The target is CheD, a probable chemoreceptor glutamine deamidase from Burkholderiales. The site is a surface of strands and neighbouring loops, with hydrophobic and charged side chains close together, and the binder is a 118-residue nanobody. Nothing here is measured: every structure and outcome is a computed prediction.

Target sequence: MPYSHAAQAGPCELLLQPGDYFVGGGGCRVRTLLGSCVSIVLWDPLRRIGAMSHFLLARRPAGCRQPSARYADDALALMATRLGALGVDLRRCEARIFGGADMFGRPPRAGLPRIGLENGECARQLLSERGIAVHGEHLFGSAYRVIVFEPGSGAVWLRHGGAGLVH

Starting nanobody: EVQLQESGGGLVQAGGSLRLSCAASGSISSGNIMGWYRQAPGKQREVVAVITSNGYALYVDSVKGRFTISRDNAKNTVYLQMNSLKPEDTAVYYCNVDTSFGPDDIEWGKGTLVTVSS

Numbering runs sequentially along each chain, without an antibody scheme. Each variant is made from the best design so far and compared with it.

The way I see it, S29Y+N32G+D98E+P103L is a predicted gain for binding. In CDR3, Pro103 rests against target Trp157, whereas Leu103 also reaches Val146, Val148, Leu158, Arg159 and Leu165 and makes a backbone hydrogen bond to Arg159. Glu98 keeps the aspartate's salt bridges to target Arg31 and Arg159. In CDR1, Tyr29 gains a hydrogen bond to target Glu13, and Gly32 gives up only a marginal contact. Better coverage of the hydrophobic patch is a plausible explanation, but the pose shifts and no substitution is isolated. All four carry forward.

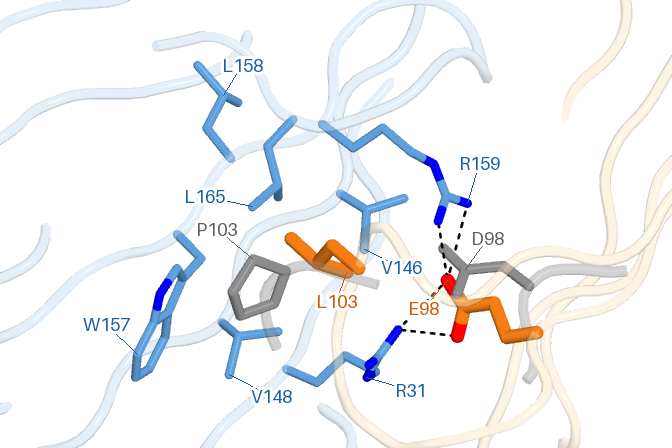
P103L and D98E near target Arg31, Trp157 and Arg159, with old side chains gray, new ones orange and target residues blue. Only one of the repeated predictions is pictured each time, with dashes for its possible hydrogen bonds; the description keeps to bonds found in a majority of the models.

The predicted interaction between the target and the G31Y+T52P+E98M+L103Y variant suffers badly, and no reliable pose emerges. Methionine cannot replace the salt bridges of Glu98, tyrosine is bulkier than Leu103, and proline may distort CDR2 where Thr52 meets target Leu33. Any of these could contribute.

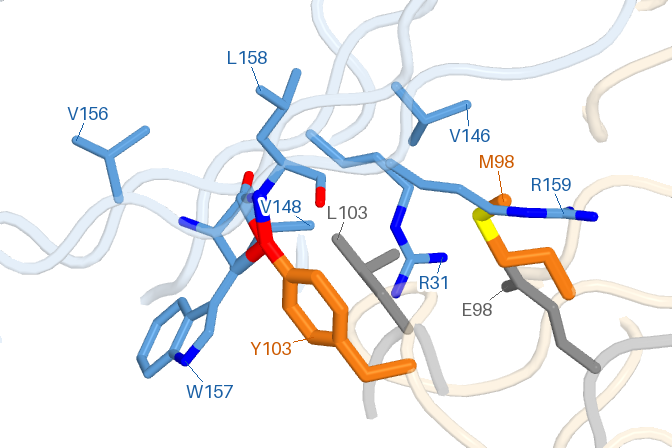
L103Y and E98M with target Arg31, Val146, Trp157 and Arg159.

With V50F+N54T+L58T+L103Q, binding is expected to fall far below the best design so far. The nanobody cannot be placed with confidence, so I can only reason from the old contacts. Val50 and Leu58 both lie against target Leu33 and Tyr144, and Leu103 covers the patch around target Trp157. Enlarging the first and making the other two polar probably disturbs both hydrophobic areas.

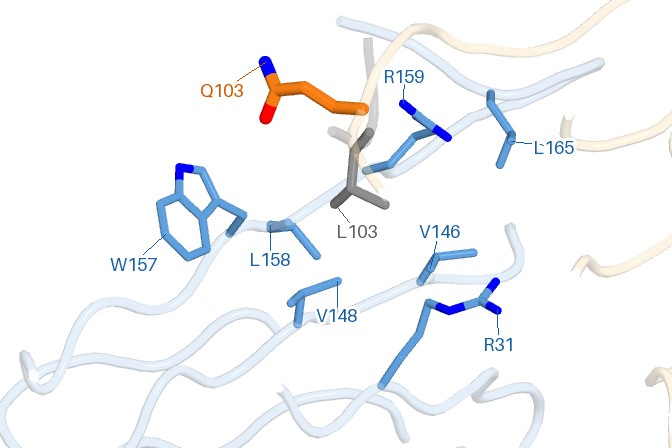
L103Q with target Val146, Val148, Trp157 and Leu158.

Re: N54S+L103Y, this variant is predicted to bind much more loosely. Ser54 keeps the hydrogen bond that Asn54 makes to target Gln17, but Tyr103 holds none of the leucine's contacts steadily. Nearby, the binder's Phe101 loses its backbone hydrogen bond to target Arg31. I suspect the large, polar-tipped ring fits poorly where leucine sits.

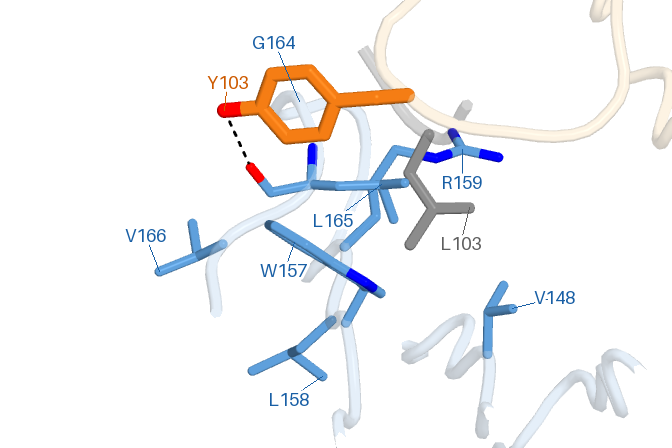
L103Y with target Val148, Trp157, Arg159 and Leu165.

As for I106G, the binder ends up with about the same predicted binding. Glycine drops the isoleucine's contact with target Arg159, and Leu103 loses its backbone hydrogen bond to that residue. Other contacts come and go, with binder Asn54 reaching target Leu15, for example, so gains may offset losses. Ile106 stays.

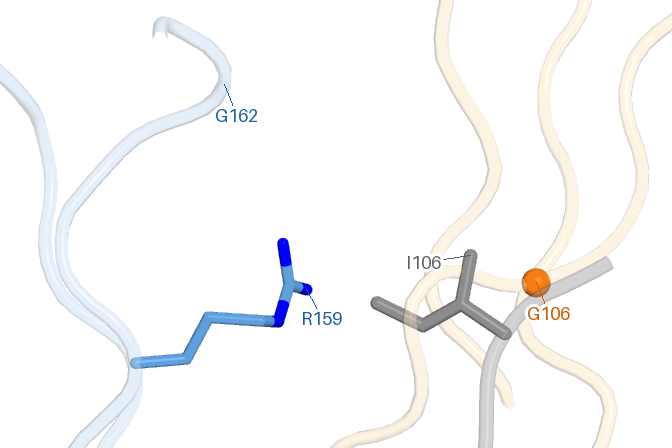
I106G beside target Arg159 and Gly162.

I read G31L+I33T+Y56W+D104S as a large predicted loss for binding. There is no trustworthy pose to explain it. Beforehand, binder Ile33 touches target Leu33 and Val146, while Tyr56 sits among target Pro18, Leu33 and His54. A polar threonine or a larger indole might upset that packing, but the four substitutions cannot be separated here.

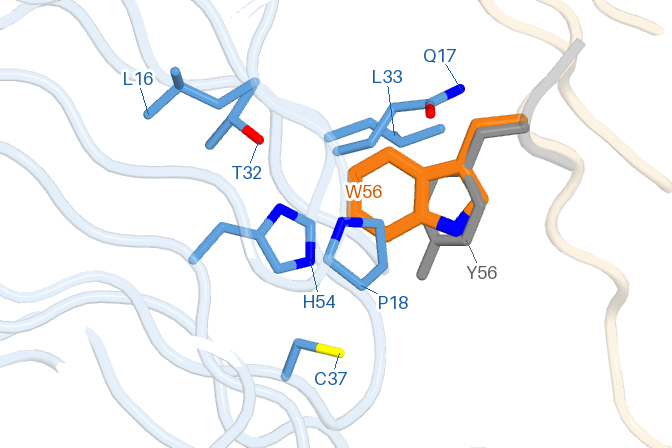
Y56W laid onto the earlier design's pose, with target Pro18, Leu33 and His54.

With G31L alone, the modelled interaction benefits. Binder Gly31 only grazes target Leu15 and Arg31, whereas leucine settles against Glu13 and Leu14 of the target. The added packing seems to outweigh the loss of the Asn54 hydrogen bond to target Gln17 and the Asp104 contact with target Leu165. G31L is kept, and the previous variant's loss probably involves its other substitutions.

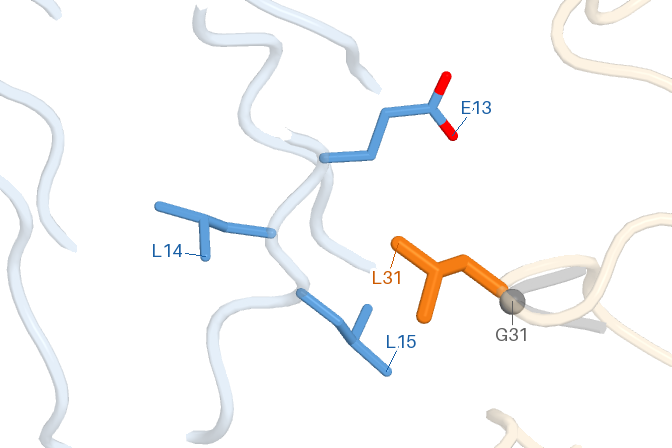
G31L beside target Glu13, Leu14 and Leu15.

Once L58R goes in, binding is expected to decrease sharply, and the complex has no dependable pose. This time a single substitution is responsible. Leu58 lies against target Leu33 and Gly35, and a long, charged arginine is presumably hard to accommodate on that nonpolar surface.

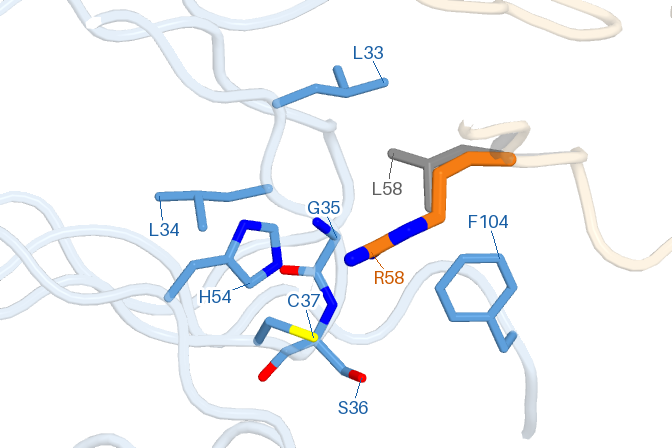
L58R laid onto the earlier design's pose, with target Leu33, Gly35 and Phe104.

Re: S30R+G102R, the nanobody is predicted to bind more tightly. Ser30 has no lasting contact, while Arg30 reaches the backbone of target Glu13 with a hydrogen bond. Binder position 102 makes no steady contact as either glycine or arginine. The new hydrogen bond is the visible explanation, though an effect of Arg102 on the shape of CDR3 cannot be excluded. Both carry forward.

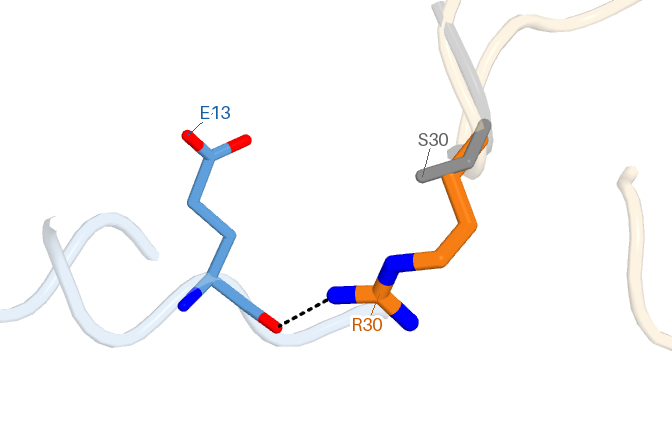
S30R beside target Glu13.

As for L31F+N54E+N96I+E98Y, computed binding ends up far worse. Tyr98 hydrogen bonds to target Tyr144 and touches Val146 and Arg159, but the glutamate's salt bridges are gone. Phe31 loses contact with target Leu14, Glu54 loses target Gln17, and position 96 stays out of contact. The pose also shifts, and Leu103 loses its contact with target Trp157. My main suspect is the missing negative charge beside the target arginines, although this variant does not isolate it.

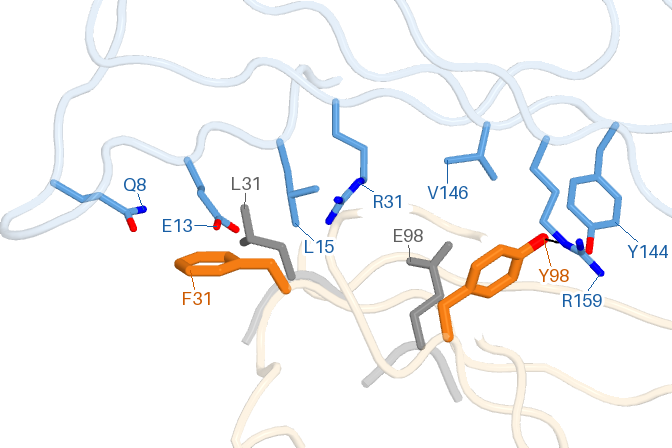
L31F and E98Y with target Glu13, Leu15, Arg31, Tyr144 and Arg159.

To my eye, V50S+Y59I is a heavy loss in predicted binding. Val50 fits against target Leu33 and Tyr144, which the smaller, polar serine hardly reaches. Replacing Tyr59 removes only a glancing contact with target Met103. Lost hydrophobic packing at position 50 seems the likelier cause, though Tyr59 could matter to the nanobody's own structure.

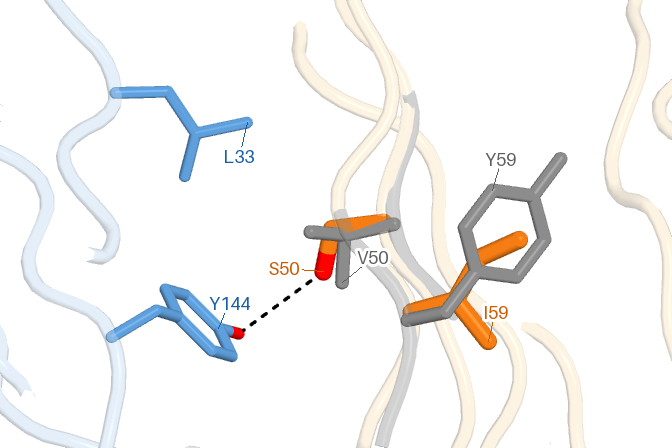
V50S and Y59I with target Leu33 and Tyr144.

The computed interaction between the target and the E98M+L103W variant suffers greatly. Neutral Met98 merely brushes target Arg31 and Arg159, the salt-bridge partners of Glu98. Trp103 still covers much of the hydrophobic patch, but lacks the leucine's contact with target Leu158 and its backbone hydrogen bond to Arg159. Extra hydrophobic bulk apparently cannot make up for those polar interactions.

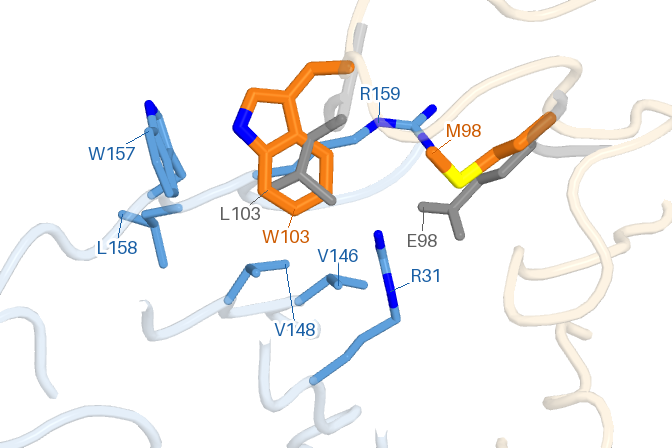
L103W and E98M with target Arg31, Val148, Trp157 and Arg159.

With N54Q, binding is expected to stay level with the best design so far. Glutamine keeps the amide, adds a methylene and touches the same target residues, Leu15 and Gln17. The extra reach seems to buy nothing, and Asn54 stays.

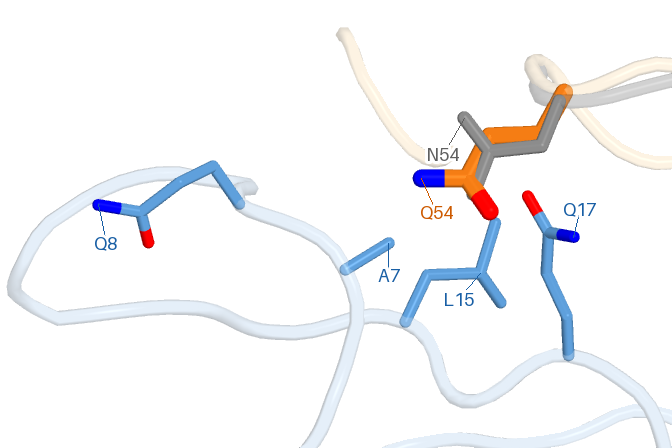
N54Q beside target Leu15 and Gln17.

Re: N54S, this variant is predicted to bind much like the best design so far, and it is not adopted. Serine keeps contact with target Gln17 and lets go of Leu15 at no evident cost. That points further toward L103Y as the problem in N54S+L103Y, although the background has changed since then.

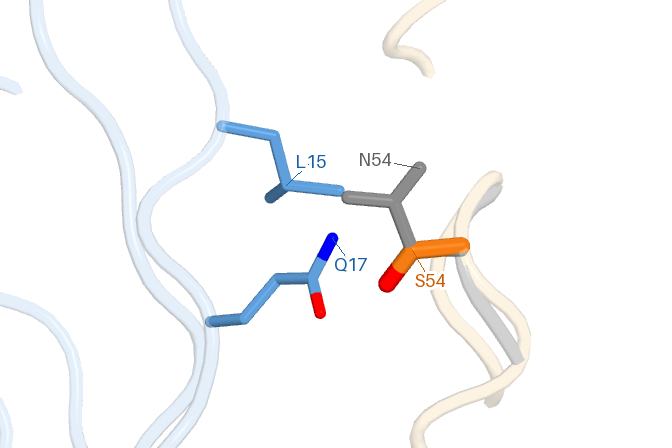
N54S beside target Leu15 and Gln17.

As for T52L+N54E+L58F+L103I, the binder ends up with far worse predicted binding and no credible pose. Thr52 and Leu58 both touch target Leu33, so larger replacements may crowd it. Glu54 adds a charge, and beta-branched Ile103 may not reproduce the leucine's fit around target Trp157. Without new contacts to inspect, the cause stays open.

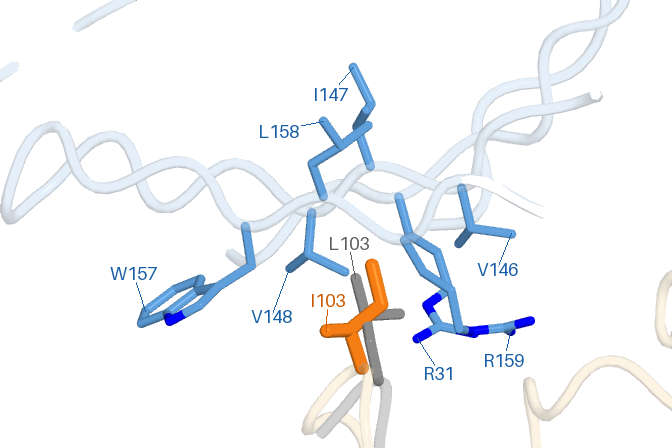
L103I with target Val146, Val148, Trp157 and Arg159.

The best design overall is S29Y+S30R+G31L+N32G+D98E+G102R+P103L. It is predicted to bind far better than the starting nanobody, and its interface is modelled with confidence.

Final sequence: EVQLQESGGGLVQAGGSLRLSCAASGSIYRLGIMGWYRQAPGKQREVVAVITSNGYALYVDSVKGRFTISRDNAKNTVYLQMNSLKPEDTAVYYCNVETSFRLDDIEWGKGTLVTVSS

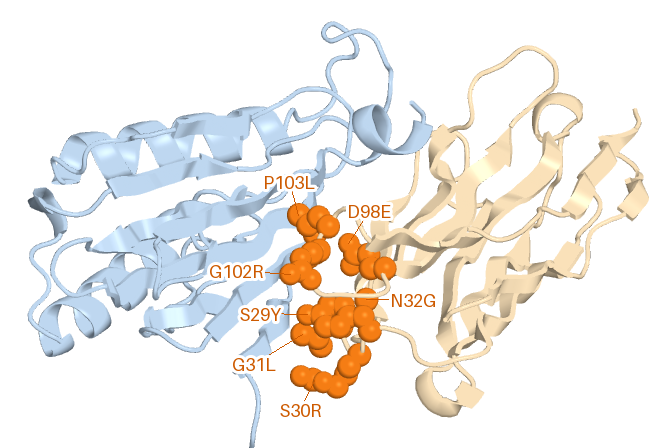
The final complex, with the target pale blue, the binder pale orange and the side chains that differ from the start as orange spheres.

For this target, the predictions favor a binder that engages with all three CDRs. In CDR3, they favor leucine at 103 on target Val146, Val148 and Trp157, and an acidic residue at 98 paired with target Arg31 and Arg159, backed by main-chain hydrogen bonds from binder Phe101 and Leu103. In CDR1, they favor leucine at 31 along target Glu13 to Leu15, with Tyr29 and Arg30 hydrogen bonding to that glutamate, though only the leucine is tested alone. In CDR2, they favor keeping aliphatic Val50 and Leu58, small Thr52 and aromatic Tyr56 around target Leu33.

Binder position 54 tolerates glutamine or serine, and 106 tolerates glycine. The clearest thing to avoid is arginine at 58. On the less direct evidence of combined substitutions, the predictions also argue against removing the charge at 98, putting serine or phenylalanine at 50, and trading Leu103 for an aromatic, polar or beta-branched side chain.